Designing a nanobody against a putative Corynebacterium acyl carrier protein

This site on a putative acyl carrier protein from Corynebacterium poses a mixed chemical problem. A helix exposes greasy side chains amid charged, mostly acidic neighbours, so a binder has to cover nonpolar surface without stranding charges away from water. Every structure here, and every gain, loss or tie, is estimated by computer rather than measured.

Target: MELSQRLDLGKLGLDATTSDEPAPLEGDTMAQLAGLLVQVGAVEDADEISGTDTLDSLGVDSLTRIELAVRVEEQFGVQIDEGLWNSWATLSDAAAHLDQNSSP

Starting nanobody: QVQLVESGGGLAQAGGSLRLSCAASGRTIDNYIMAWFRQPPGKEREFVAAGIASSPFTYYADSVKGRFTISRDNAKNTVYLQMNSLKPEDTAVYYCAARERLRGGYHEHVDYWGQGTQVTVSS

Folding the sequences together gives this model.
């Protein structure tokens, strides 16, 4: 791995100068969701994400869905139960709910 | 190290119920995704249910939704699988599984498996 690979680590939240804590996510709710999907390995690049994507279309396995749900809870200050999770057919559905229900 | 021990398996009739337990020792399971998998006869191991202590979120395979419920008792360091409306297709060895959460990345493998407990559902 060369120096160009080190420059990409910041985009993945893998800054070697900090603990294992991922870098804070920025942008609007959809951008933050896309960043979480990168963190859990569902996609390599946040730009691959659209609002019409589903966890099935992105190939997210069952245990990774739990990790993603918990990261959403931590990032947005919400609680997710099975009913809420199942109500989100697409990433746009999730983003719309999170926009209206996130804790300050 | 974490050790996982399943119990509560056995024979049930179709339409019946069983409750599986997974007792963990060695470490508290607070920072683990806890899951149940099963291996039907002659088939590959498949996901059943998962959850974590820090969230009410639970996730289920489509084949068990509405019939199975995962739960936990933190004081006993134990995870449960309540299985209702059992079908012959639920016949399998059921495994408890634990995956440690990663803070700065991910991995897709299970870190610890139990030895399994047999569930047999007769028609």

Numbering runs sequentially along each chain, not by an antibody scheme. Edits are always to the binder, and each trial is compared with the baseline, the best design so far.

1. Imagine a binder differing from the start only by Y106R, replacing a CDR3 tyrosine that rests on target V40 and G41. How does its predicted affinity compare? Result: Predicted affinity is comparable, and the baseline stays. Arginine only grazes G41, suggesting that the ring's contacts contribute little.

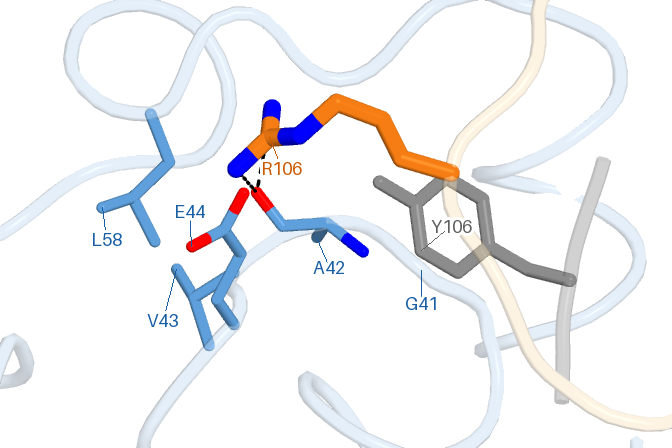
Y106R near target G41, V43 and E44, with the old side chain gray, the new one orange and target residues blue. Here and below, any dashes link polar atoms that lie close in one sampled model; the text counts only contacts that most of the models share.

2. Is T58R, at a CDR2 threonine that just brushes target E82, predicted to improve, impair or maintain binding? Result: It is predicted to improve binding, and joins the baseline. Arginine also only brushes E82, so the contacts do not explain the gain, although a positive charge may suit this acidic area.

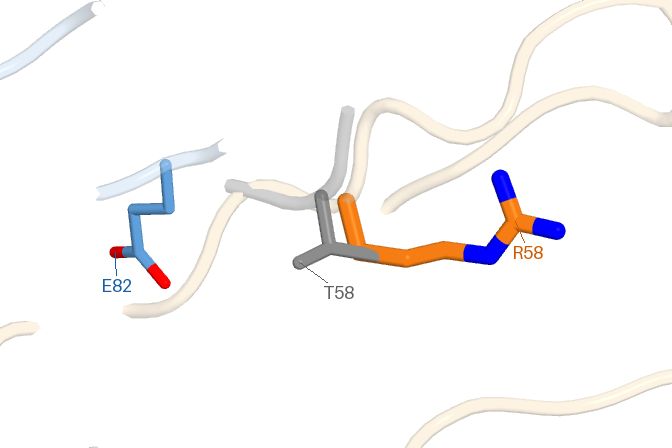
T58R beside target E82.

3. Would you expect I33R to help, where the CDR1 isoleucine lies against target L63, I66 and E67? Result: No, it is expected to hinder engagement severely, and no reliable complex is predicted. Despite the nearby glutamate, a long, charged side chain probably fits poorly against the two nonpolar residues.

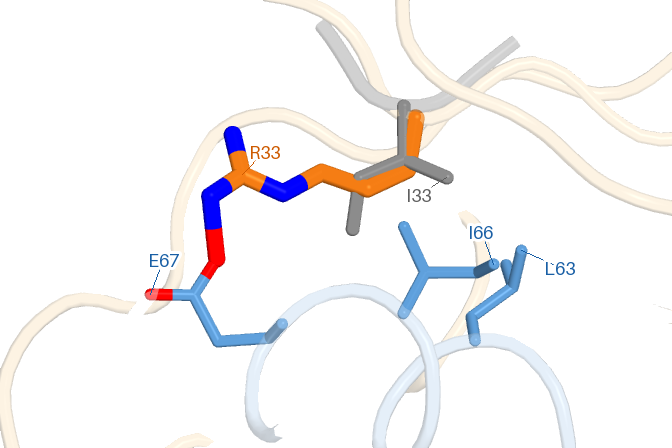
I33R with target L63, I66 and E67.

4. Does F57L+G104M weaken or strengthen the modelled grip? In CDR2, F57 contacts target I66, A69, I80, E82 and W85, while G104 in CDR3 skims target D20, E21 and P22. Result: The modelled grip weakens. Methionine reaches D20, but leucine loses A69 and I80, and binder F47, A50 and Y60 also lose contacts. Leucine may underfill the ring's pocket, though the two edits cannot be separated.

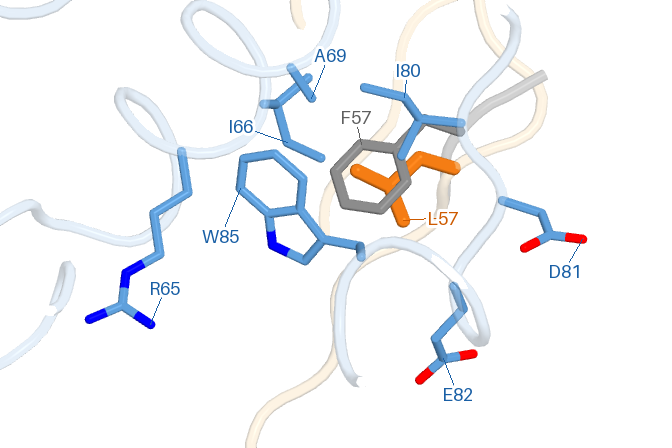
F57L among target I66, A69, I80, E82 and W85.

5. How does computed affinity compare with I52W, enlarging a CDR2 residue that sits against target I66? Result: Predicted affinity is far lower. Tryptophan meets V70 instead of I66, while binder F47 loses target L63 and binder Y106 loses target G41. The bulky ring probably keeps the binder from seating closely.

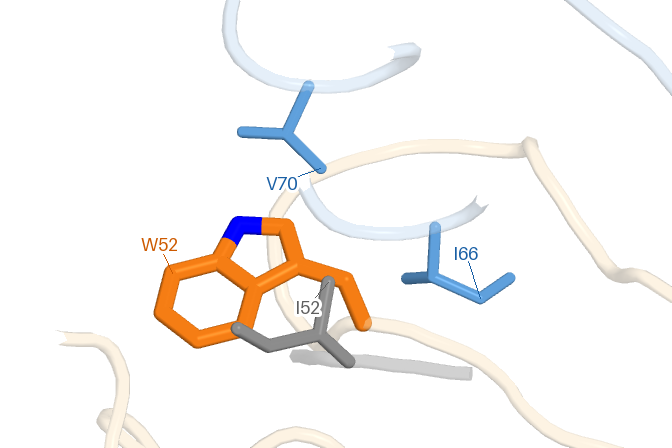
I52W with target I66 and V70.

6. What is the estimate for R101V+L102I in CDR3? R101 touches target V70 and forms salt bridges with E67 and E74, though it lies near the like-charged R71, to which the backbone of L102 hydrogen-bonds. Result: The pair is predicted to impair binding. The binder shifts, and valine finds no lasting contact, while isoleucine keeps the backbone bond. The lost salt bridges are a plausible but unisolated cause.

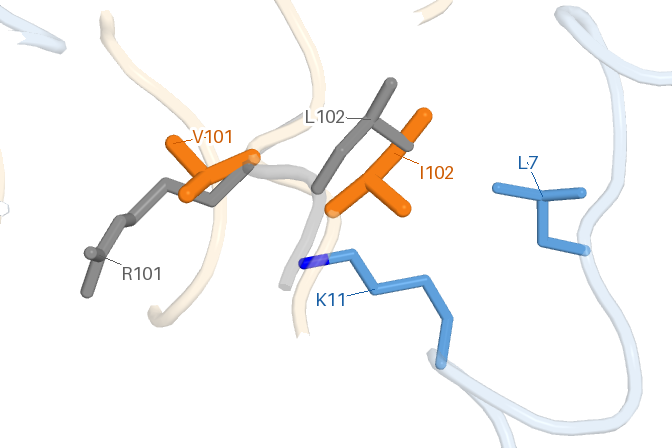
R101V+L102I with target L7 and K11, the old binder overlaid on the new pose.

7. Should I33N help, putting a small polar group where isoleucine meets target L63, I66 and E67? Result: No, it is expected to hinder engagement. Asparagine and binder R99 both hydrogen-bond to the backbone of L63, but the isoleucine's packing is gone and binder F47 loses L63. The new bonds apparently cannot replace nonpolar contact.

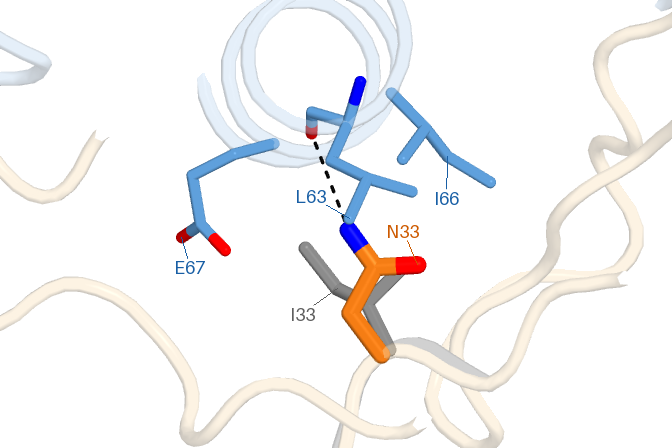
I33N with target L63, I66 and E67.

8. What does G104L do to the computed grip, where glycine skims target D20, E21 and P22? Result: The predicted grip is essentially unchanged, so glycine stays. Leucine settles against E21 and P22, but contact with this polar stretch seems to be worth little. That bulk is tolerated here hints that F57L caused the loss in trial 4.

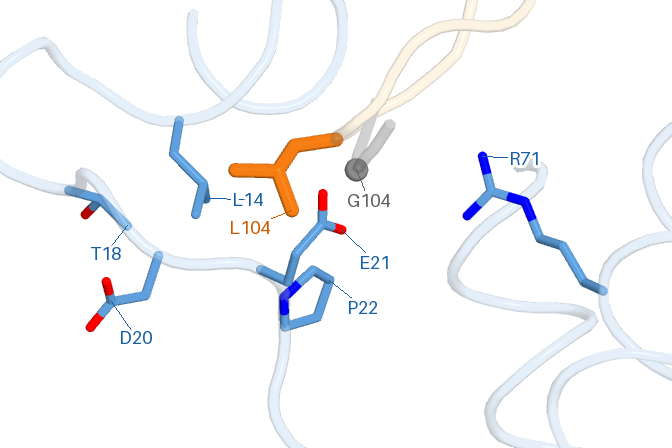
G104L near target D20, E21 and P22.

9. Imagine A35F+E108K, where A35 in CDR1 lightly touches target L63 and E108 in CDR3 lightly touches target D61. How does modelled affinity compare? Result: It is predicted to be far lower, with no dependable pose. Lysine might seem to suit D61, and phenylalanine may crowd L63, but either edit could be responsible.

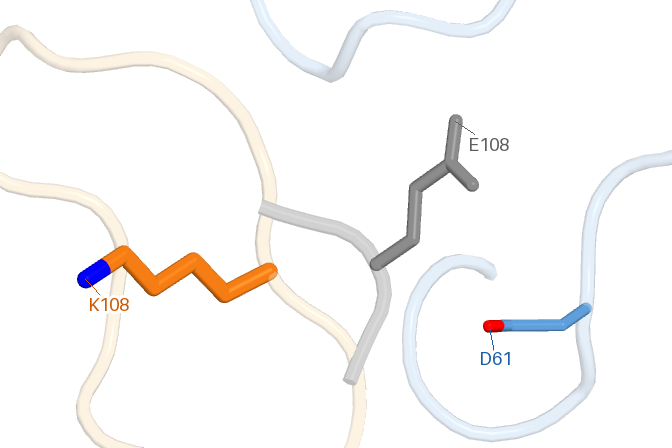
E108K with target D61, the variant overlaid on the earlier pose.

10. Is I33T+R58Q expected to improve, impair or maintain binding? I33 lies against target L63, I66 and E67, and R58 brushes target E82. Result: It is expected to impair binding greatly, and the complex cannot be placed with confidence. A more polar residue at 33 fits the earlier losses there, but removing the arginine at 58 may contribute too.

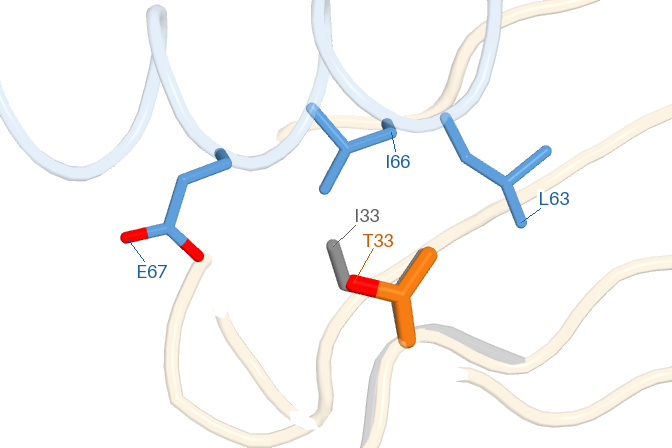
I33T with target L63, I66 and E67, the variant overlaid on the earlier pose.

11. Would you expect P56V+G105P to help? P56 in CDR2 rests on target Q79, and G105 in CDR3 grazes target Q39 and R71. Result: Yes, it is predicted to help, and both edits enter the baseline. Valine keeps Q79 and adds D81, while the new proline has no persistent contact. The extra packing or a stiffer CDR3 could account for the gain.

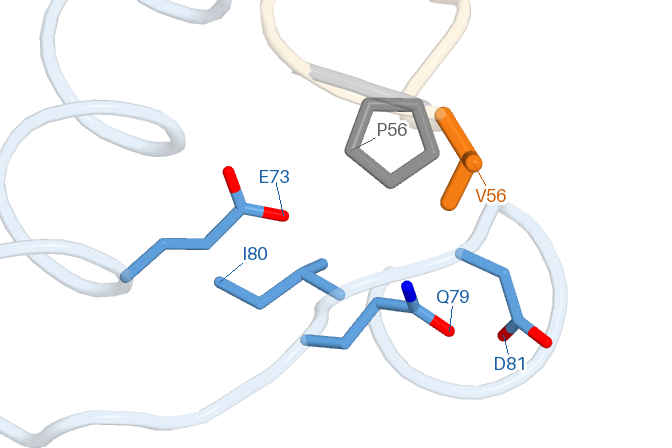
P56V near target Q79, I80 and D81.

12. Does L102P+D111E weaken or strengthen the predicted grip, given that neither CDR3 residue now holds a steady target contact? Result: The computed grip strengthens, and both edits are kept. Proline nestles against target V40 and E67 with a backbone hydrogen bond to R71, while E111 stays out of contact. The binder shifts: its I33 trades target I66 and E67 for L63, its A35 gains L63, its I52 gains E67, and its V56 leaves Q79. Proline may shape the loop for this fit, though it is not tested alone.

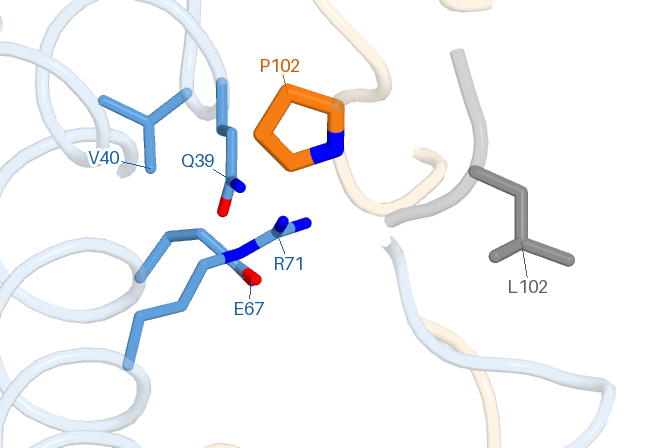
L102P with target V40, E67 and R71, the old binder overlaid on the new pose.

13. How does computed affinity compare with R103L+E108H in CDR3, where R103 skims target D20 and Q39 and E108 makes no regular contact? Result: Predicted affinity is far lower. Leucine only brushes D20, and histidine makes no lasting contact. Elsewhere, binder I52 loses target E67 and V70, binder S55 loses V70, and some earlier contacts return. Changing these charges may unsettle the loop, but the edited residues' own contacts do not explain the drop.

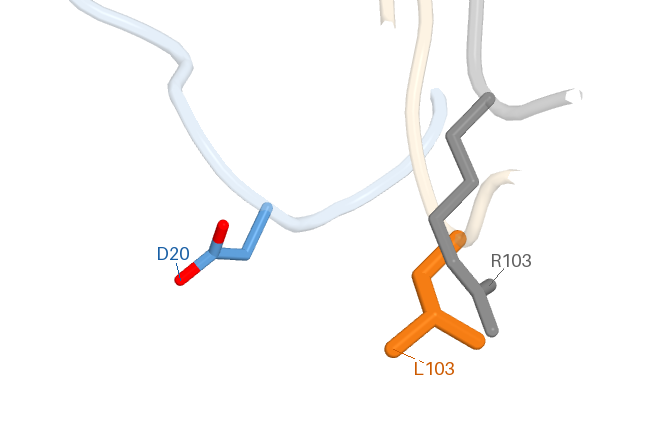
R103L near target D20, the old binder overlaid on the new pose.

14. What is the estimate for H109P, at a CDR3 position with no sustained target contact? Result: It is predicted to improve binding, and becomes part of the baseline. Proline makes no steady contact either, so the effect is presumably indirect, perhaps through restricting the loop's backbone.

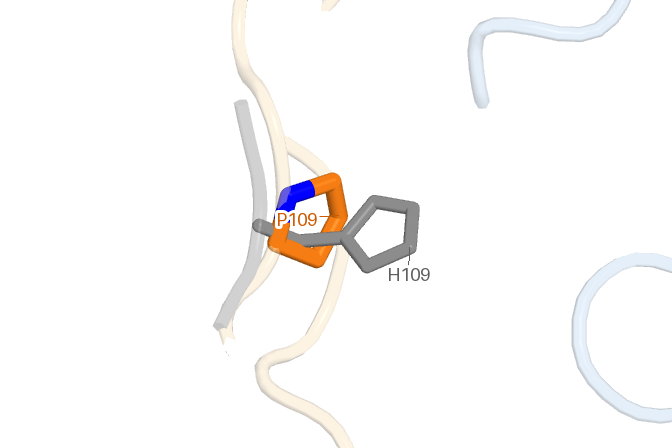
H109P, with no target residue close enough to be drawn.

15. Should A50R+R99T help? A50 in CDR2 just reaches target I66, while R99 in CDR3 lies against target L63 and forms a salt bridge with D61. Result: No, it is expected to hinder engagement severely, and no credible pose emerges. The pair puts a large charge beside the nonpolar patch and removes a salt bridge, and either could be enough.

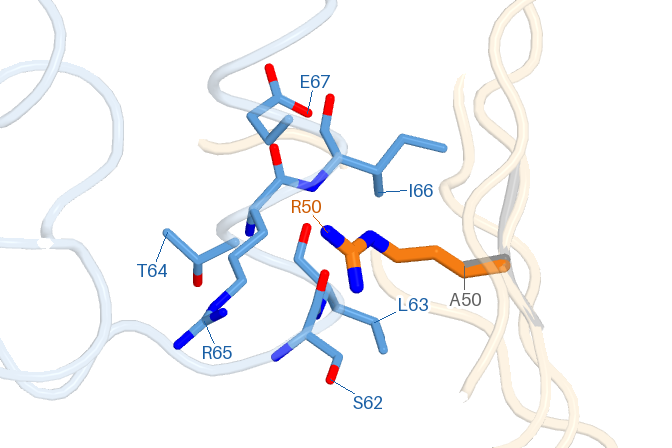
A50R near target S62, L63 and I66, the variant overlaid on the earlier pose.

16. What does P105E do to the predicted grip, now that this CDR3 proline sits against target V38 and E44? Result: The modelled grip weakens sharply. Glutamate only grazes target S19 and Q39, while binder P102 loses target V40, I52 loses E67 and S55 loses V70. Losing the ring's packing and rigidity, and bringing an acid near E44, may together dislodge the loop.

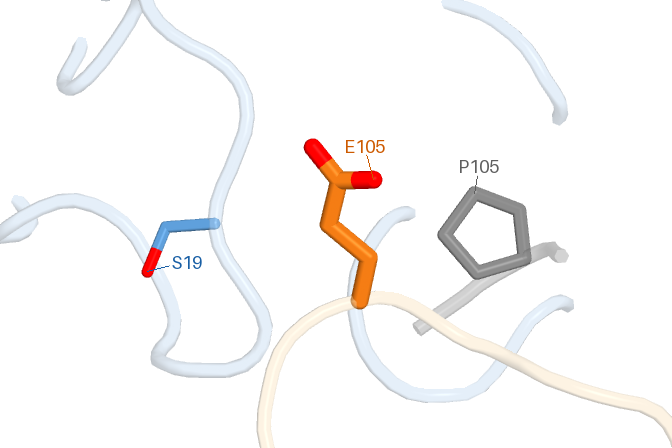
P105E near target S19, the old binder overlaid on the new pose.

The best design is the baseline from trial 14, carrying P56V+T58R+L102P+G105P+H109P+D111E. It is predicted to bind far better than the start, with a confidently modelled interface.

Final nanobody: QVQLVESGGGLAQAGGSLRLSCAASGRTIDNYIMAWFRQPPGKEREFVAAGIASSVFRYYADSVKGRFTISRDNAKNTVYLQMNSLKPEDTAVYYCAARERPRGPYHEPVEYWGQGTQVTVSS

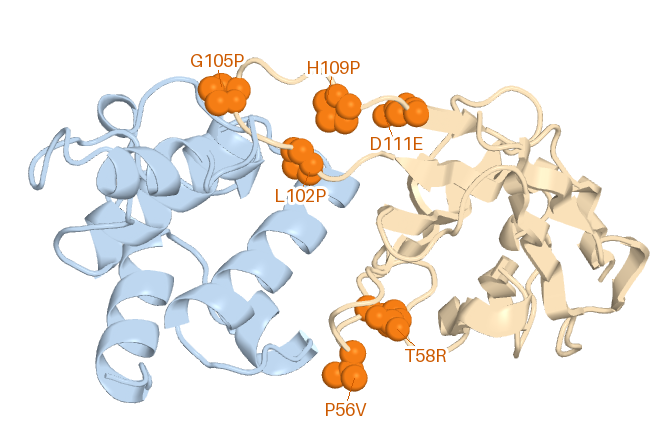
The final complex, with the target pale blue, the binder pale orange and side chains that differ from the start as orange spheres.

What does this target want from a binder? The predictions favor close nonpolar cover of its exposed helix. Binder I33, A35, F37 and F47 surround target L63, while I52 and Y59 cover target I66. The aromatic F57 fills the space among target I66, A69, I80 and W85.

Around that core, they favor positive and hydrogen-bonding side chains facing the target's acids: binder R99 with D61, R101 with E67, K65 with E82 and S55 with E73. Arginine is also preferred to threonine at 58. In CDR3, the favored design has prolines at 102 and 105, against target V40 and V38, and another at 109, the only one whose introduction is tested alone.

The predictions argue against polar or charged residues at 33, tryptophan at 52 and glutamate at 105. On the less certain evidence of paired edits, they also discourage enlarging 35 or 50, shrinking 57, and replacing R99, R101, R103 or E108.